# Reading the interface of a minibinder for an OmpR/PhoB-type domain

The target is an OmpR/PhoB-type domain-containing protein from Alphaproteobacteria; the sequence shown may be just one domain of it.

Target sequence: MILDPDRHLCKWKEQVVKLTVTEFLMIKALILRPGHVKSRDQLMDAAYGESVFLDDRTIDSHIKRLRRKFRVIDPDFDQIETLYGIGYRYGND

Its site includes loop residues around Arg7 and Lys18, helical surfaces around Val21, Tyr48 and Arg65, and the loop from Glu50 to Asp55. A 92-residue minibinder meets it with helix 3, helix 4 and their connecting loop.

Starting binder: SYISEAQVDLIERLFRENYEAIRPFVEAAGGSEEEVLRIVREVARKNRREPGVSAQYAAVDVMMRLYDKYEMYQSPEVYRAQLSILRELRRQ

All structures and binding changes here come from a computer model that rates predicted interfaces, not from measurements. Each mutant is made from, and compared with, the best design so far, called the incumbent. Edits always refer to binder residues.

## Helix 4 and the preceding loop

Leu83, in helix 4, rests against the target's Tyr48. What does Leu83→Val do?

Result: Predicted binding is weaker. Valine only grazes the target's Tyr48 and Val52, probably because it is too short. The starting design remains the incumbent.

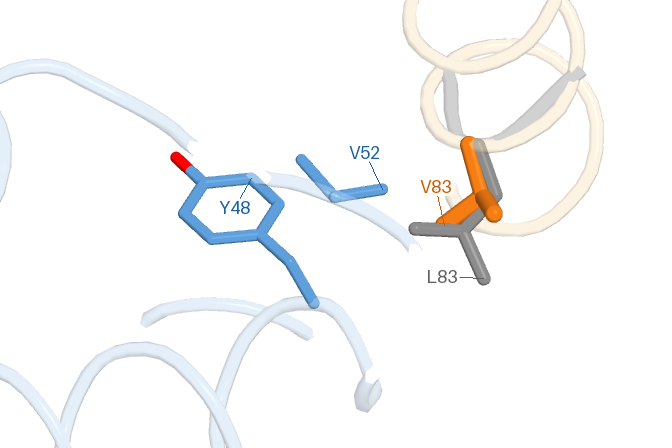
Leu83→Val near the target's Tyr48 and Val52, with the old side chain gray, the new one orange and target residues blue. Each close-up shows one of several predicted models, with close polar atoms joined by dashes; the text goes by what most predictions agree on, which may be fewer bonds.

Loop residue Ser75 brushes the target's Val21. How does Ser75→Arg fare?

Result: The mutant is far inferior by the score. Arginine adds little contact, while binder Gln74 and Tyr79 lose some of theirs. Its bulk may disturb the loop.

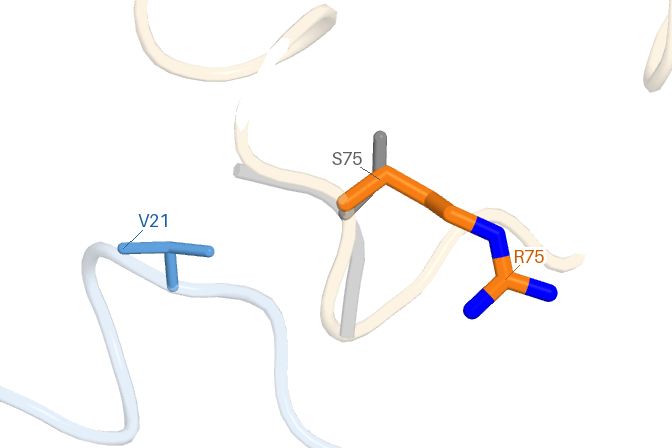
Ser75→Arg beside the target's Val21.

Arg90, in helix 4, touches the target's Ser51 and Phe53 and hydrogen-bonds to the Ser51 backbone. What follows from Arg90→Tyr?

Result: The modelled interaction gets weaker. Tyrosine keeps Phe53 but loses Ser51, suggesting that aromatic contact alone is insufficient.

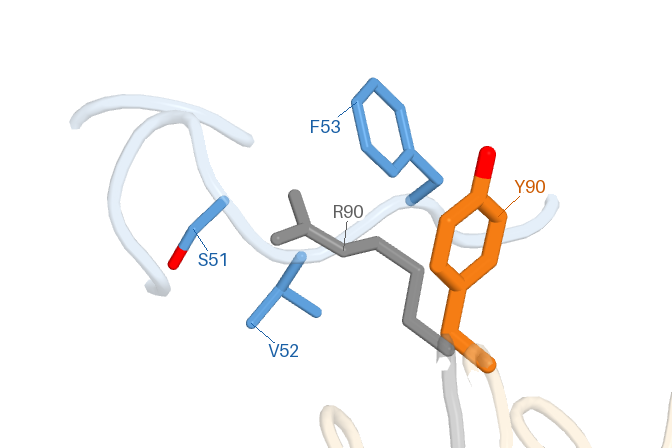
Arg90→Tyr with the target's Ser51, Val52 and Phe53.

Tyr79, in helix 4, lies against the target's Val21, Thr22, Leu25 and Ala47, hydrogen-bonding to the Ala47 backbone. What about Tyr79→Glu?

Result: Predicted binding is much weaker, and the model cannot place the binder reliably. A charged carboxylate probably suits this largely nonpolar patch poorly.

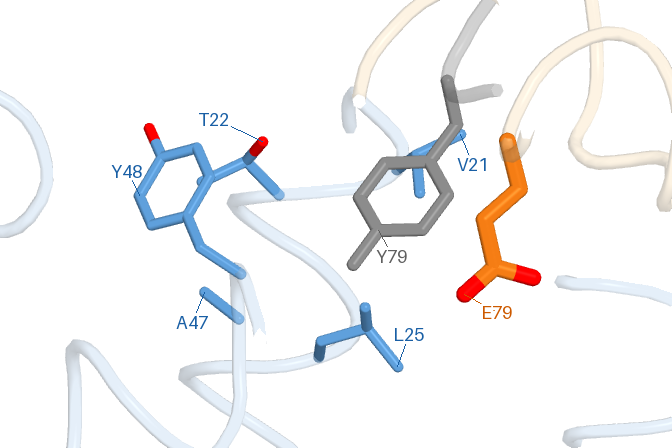
Tyr79→Glu amid the target's Val21, Thr22, Leu25, Ala47 and Tyr48.

## Helix 3 and the wider binding face

The binder's Tyr57, in helix 3, contacts the target's Asp55 and Arg57. What is the effect of Tyr57→Phe?

Result: Predicted binding is about unchanged, so the incumbent stays. Phenylalanine keeps both partners and adds the target's Thr58. The hydroxyl seems dispensable.

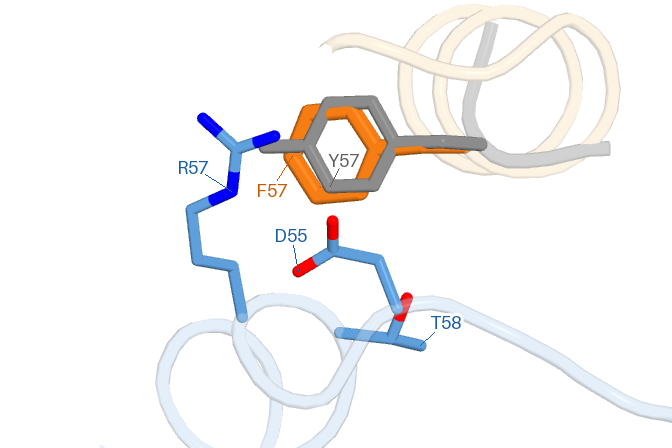
Tyr57→Phe near the target's Asp55, Arg57 and Thr58.

Gln56, in helix 3, touches the target's Leu54, Ser75 skims its Val21, and Tyr79 covers its Val21–Ala47 patch. How does Gln56→His/Ser75→Gly/Tyr79→Met compare?

Result: It is expected to reduce affinity sharply, and no dependable binding arrangement emerges. Losing the Tyr79 ring is a plausible cause, but the edits cannot be separated.

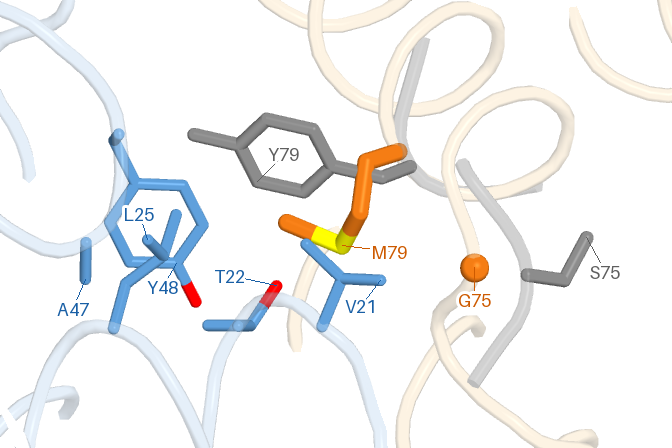
Tyr79→Met and Ser75→Gly overlaid on the incumbent's pose, near the target's Val21, Leu25 and Ala47.

Arg90 donates a hydrogen bond to the target's Ser51 backbone and touches its Phe53. What does Arg90→Glu bring?

Result: This mutant is inferior by the score. Like tyrosine, glutamate retains only Phe53. Its carboxylate cannot donate the lost bond, which may contribute.

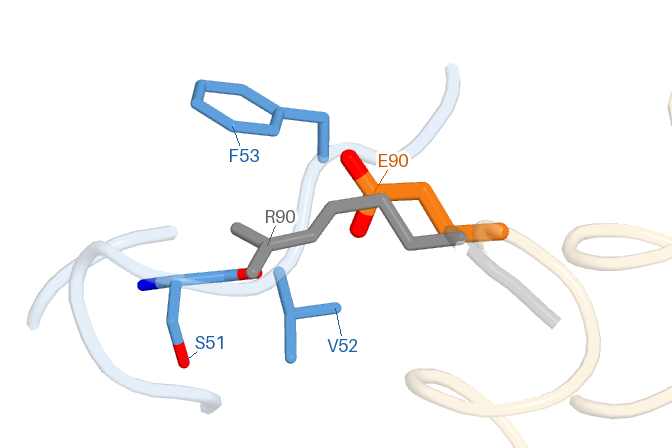
Arg90→Glu with the target's Ser51, Val52 and Phe53.

In the loop, Met72 grazes the target's Thr20 and Tyr73 leans on its Lys18 and Leu19; Arg90 meets its Ser51 and Phe53. What happens with Met72→Lys/Tyr73→Ile/Arg90→Asp?

Result: The modelled interaction gets much weaker, leaving the binder's position uncertain. Both the loop and helix 4 are altered, so no single edit can be blamed.

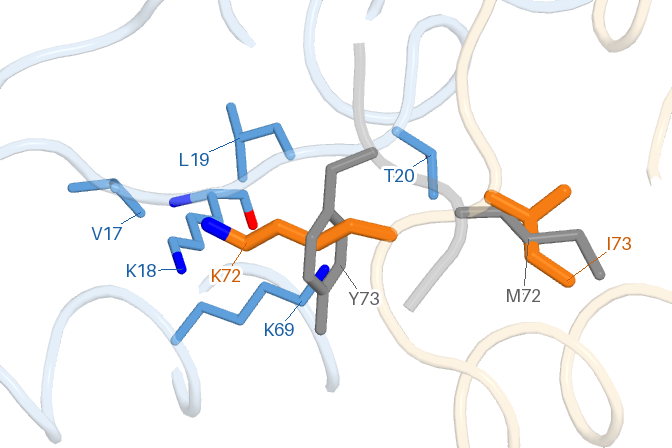
Tyr73→Ile and Met72→Lys overlaid on the incumbent's pose, near the target's Lys18, Leu19 and Thr20.

Asp68, in helix 3, forms a salt bridge with the target's Arg65, Tyr79 bonds to its Ala47, and Arg90 to its Ser51. How does Asp68→Gln/Tyr79→Leu/Arg90→Thr do?

Result: Predicted binding is far weaker, with no trustworthy model of the complex. Removing the charge, the ring and the long donor together may cost too many anchors.

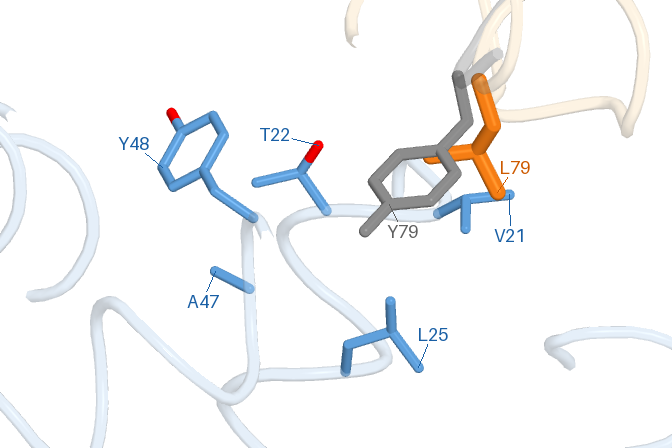
Tyr79→Leu overlaid on the incumbent's pose, near the target's Val21, Leu25 and Ala47.

Met64, in helix 3, lies against the target's Ser61, His62 and Arg65, while Tyr79 and Arg90 bond to its Ala47 and Ser51. What comes of Met64→Gln/Tyr79→Phe/Arg90→His?

Result: The mutant scores as greatly inferior. On the target, glutamine loses Ser61, phenylalanine loses Thr22 and Ala47, and histidine reaches only Phe53. The missing tyrosine hydroxyl may matter, though it is not tested alone.

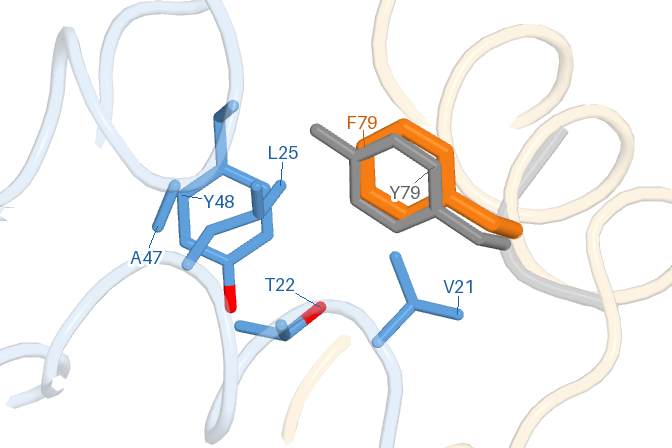
Tyr79→Phe among the target's Val21, Thr22, Leu25 and Ala47.

Asp68 pairs with the target's Arg65. What does Asp68→Pro do?

Result: It is expected to reduce affinity greatly, and the model finds no convincing placement. Proline removes the salt bridge and may also distort helix 3.

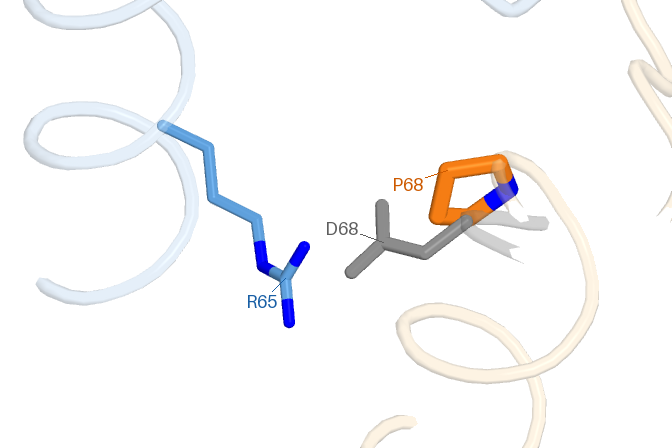
Asp68→Pro opposite the target's Arg65.

Along helix 3, Tyr57 contacts the target's Asp55 and Arg57, Val60 its Leu54, and Tyr67 its Thr20. How does Tyr57→Met/Val60→Thr/Tyr67→Gln fare?

Result: The mutant is superior by the score and becomes the incumbent, carrying all its edits forward. Methionine keeps Asp55, glutamine keeps Thr20, and threonine lightly touches the target's Tyr48, Leu54 and Thr58. These contacts do not explain the gain, and no edit can be credited individually.

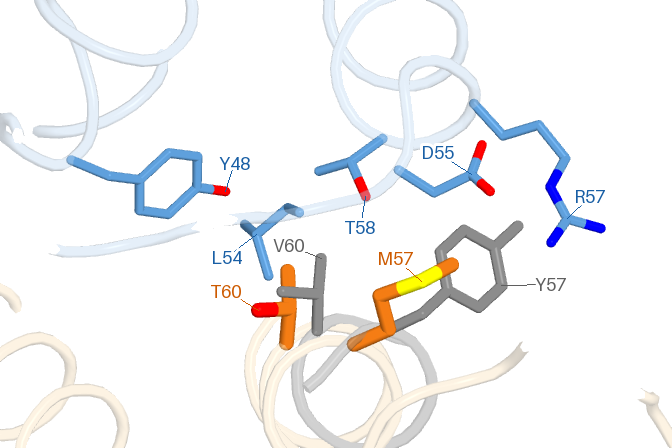
Tyr57→Met and Val60→Thr near the target's Tyr48, Leu54, Asp55, Arg57 and Thr58.

## Along helix 4

In the new incumbent, Arg90 touches only the target's Phe53. What is the effect of Arg90→His here?

Result: Predicted binding is stronger, and this mutant becomes the incumbent. Histidine contacts the target's Ser51 and Phe53. Binder Gln56 gains hydrogen bonds to the backbone of both, and binder Arg87 to the target's Glu50 backbone. The compact ring may let this target loop settle closer. It missed Ser51 in the earlier combination, so its fit likely depends on context.

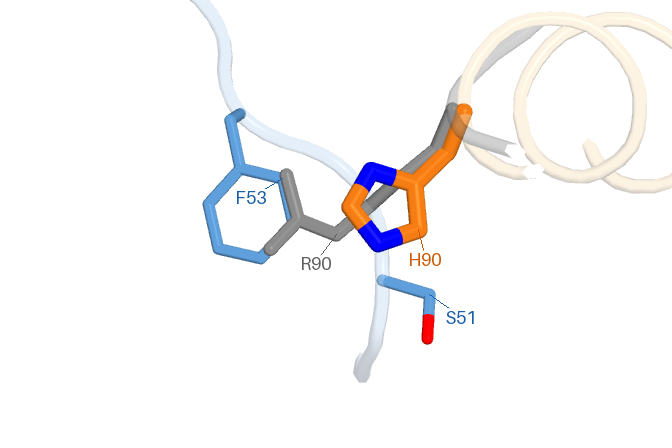
Arg90→His beside the target's Ser51 and Phe53.

Tyr73 leans on the target's Lys18 and Leu19; in helix 4, Gln82 hydrogen-bonds to its Thr22 and Leu83 meets its Tyr48. What about Tyr73→Leu/Gln82→Arg/Leu83→Gln?

Result: The modelled interaction gets far weaker, and the docking becomes uncertain. Lost aromatic surface, added bulk and a polar group replacing leucine could each contribute.

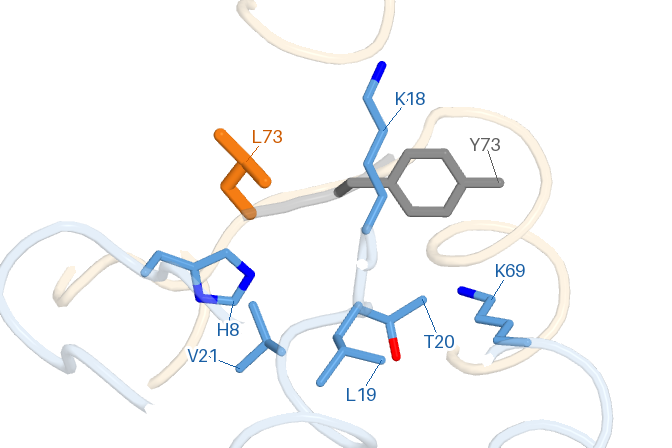
Tyr73→Leu near the target's Lys18, Leu19 and Thr20.

## The loop between the helices

Tyr73 rests on the target's Lys18 and Leu19. What does Tyr73→Ile do alone?

Result: Predicted binding is much weaker. Isoleucine keeps both partners, but binder Gln56, Gln82 and Arg87 lose hydrogen bonds. The ring may help orient the whole binder.

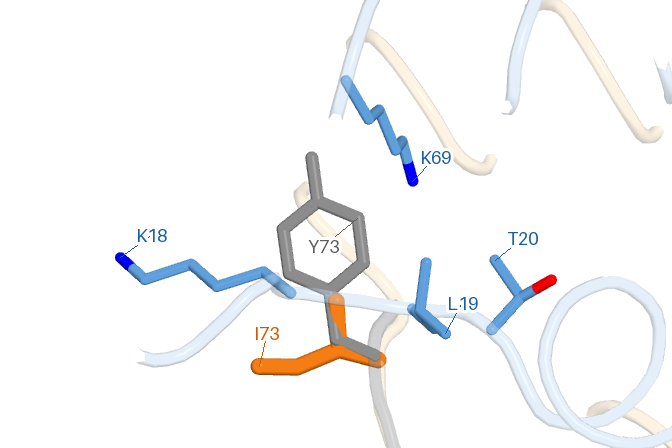
Tyr73→Ile with the target's Lys18, Leu19, Thr20 and Lys69.

Met57 touches the target's Leu54 and Asp55, Tyr73 its Lys18 and Leu19, and Tyr79 its Val21, Leu25 and Ala47. How does Met57→Leu/Tyr73→Phe/Tyr79→Asp compare?

Result: It is far inferior by the score. On the target, leucine shifts to Arg57 and Thr58, phenylalanine loses Leu19, and aspartate hydrogen-bonds to Val21 and Thr22 but leaves Leu25 and Ala47. The new bonds apparently cannot offset the combined losses.

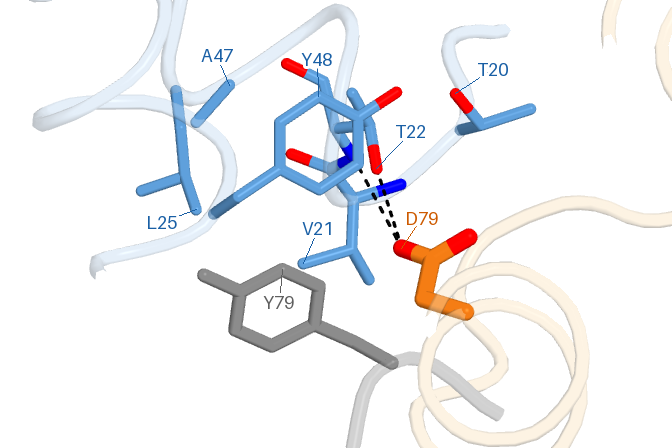
Tyr79→Asp among the target's Val21, Thr22, Leu25 and Ala47.

Gln74 hydrogen-bonds to the target's Arg7 backbone, touches its His8, and pairs backbone to backbone with its Leu19. What follows from Gln74→His?

Result: The edit is expected to reduce affinity substantially. Histidine hydrogen-bonds to His8 but gives up Arg7 and Leu19. Glutamine's flexible amide probably fits this backbone better.

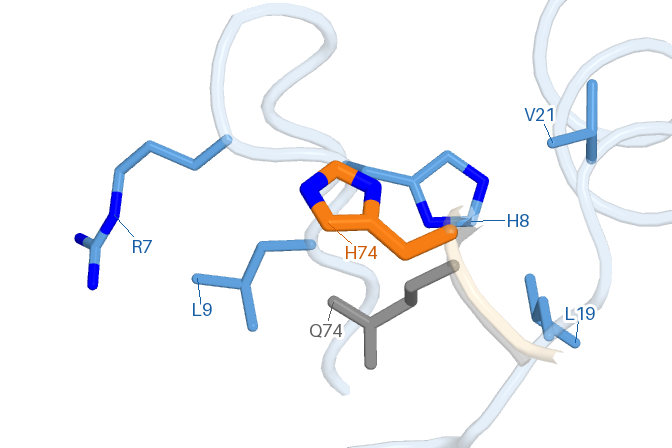
Gln74→His near the target's Arg7, His8 and Leu19.

Ser75 only skims the target's Val21. How does Ser75→Val fare?

Result: Predicted binding is weaker. Valine's contact with Val21 remains marginal and, as with arginine, binder Gln74 loses its bond to the target's Arg7. Larger side chains seem to unsettle the loop.

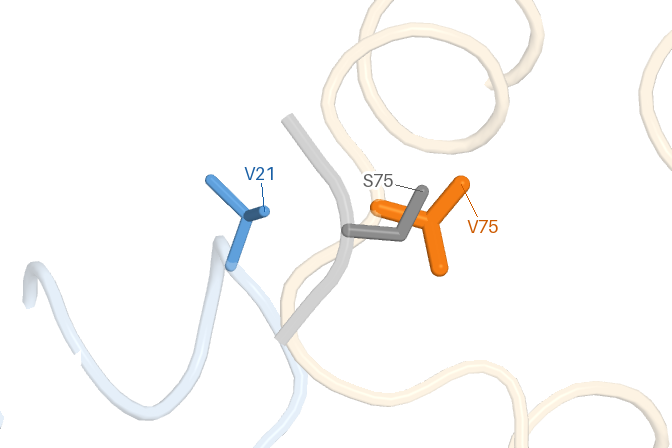
Ser75→Val beside the target's Val21.

Tyr73 spans the target's Lys18 and Leu19. What happens with Tyr73→Gln?

Result: The modelled interaction gets much weaker. Glutamine keeps only Lys18, and binder Gln82 and Arg87 lose hydrogen bonds. As with isoleucine, this suggests a positioning role for tyrosine.

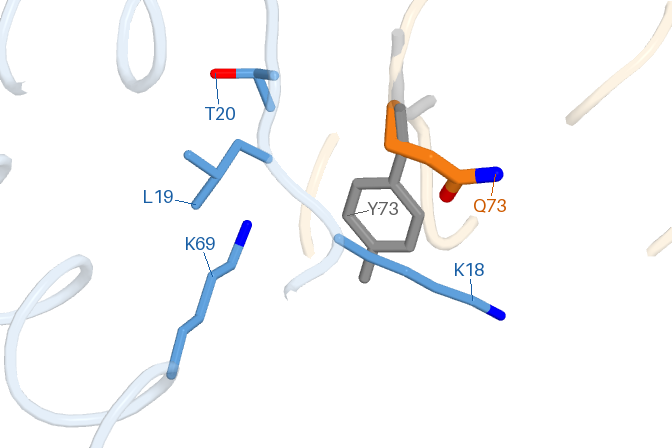
Tyr73→Gln with the target's Lys18, Leu19, Thr20 and Lys69.

## What this target wants

The best design carries Tyr57→Met/Val60→Thr/Tyr67→Gln/Arg90→His. It is far superior to the start by the score, and its interface is predicted with confidence.

Final binder: SYISEAQVDLIERLFRENYEAIRPFVEAAGGSEEEVLRIVREVARKNRREPGVSAQMAATDVMMRLQDKYEMYQSPEVYRAQLSILRELHRQ

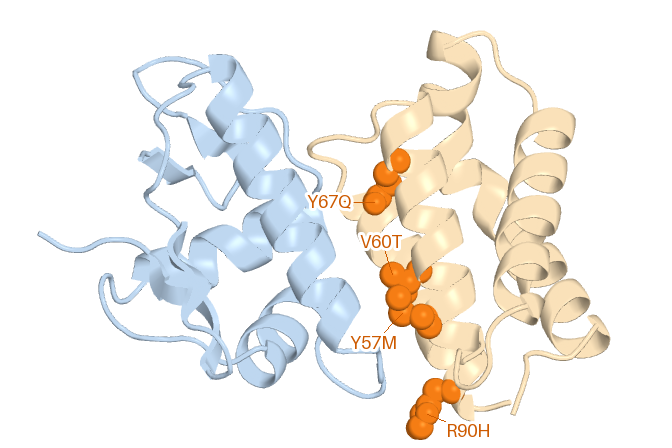
The final complex, with the target pale blue, the binder pale orange and side chains that differ from the start as orange spheres.

In the binder's loop, the predictions favor tyrosine at 73 against the target's Lys18 and Leu19, glutamine at 74 to engage the target's backbone, and a small serine at 75.

In helix 4, they favor tyrosine at 79, whose ring covers the target's Val21 and Leu25 while its hydroxyl can bond to Ala47. Position 83 prefers leucine's reach toward the target's Tyr48. At 90, histidine against the target's Ser51 and Phe53 is favored alongside the helix 3 edits. Binder Gln82, Leu86 and Arg87 add contacts but are never varied alone.

In helix 3, the favored design keeps Gln56 bonded to the target's backbone, Met64 against its His62 and Arg65, and Asp68 paired with that arginine. Binder Met57, Thr60 and Gln67 are supported only as a set.

The predictions argue against acidic residues at 79 or 90, tyrosine at 90, proline at 68, larger side chains at 75, a shorter one at 83, and replacing Tyr73 or Gln74, even when the substitute still touches the target.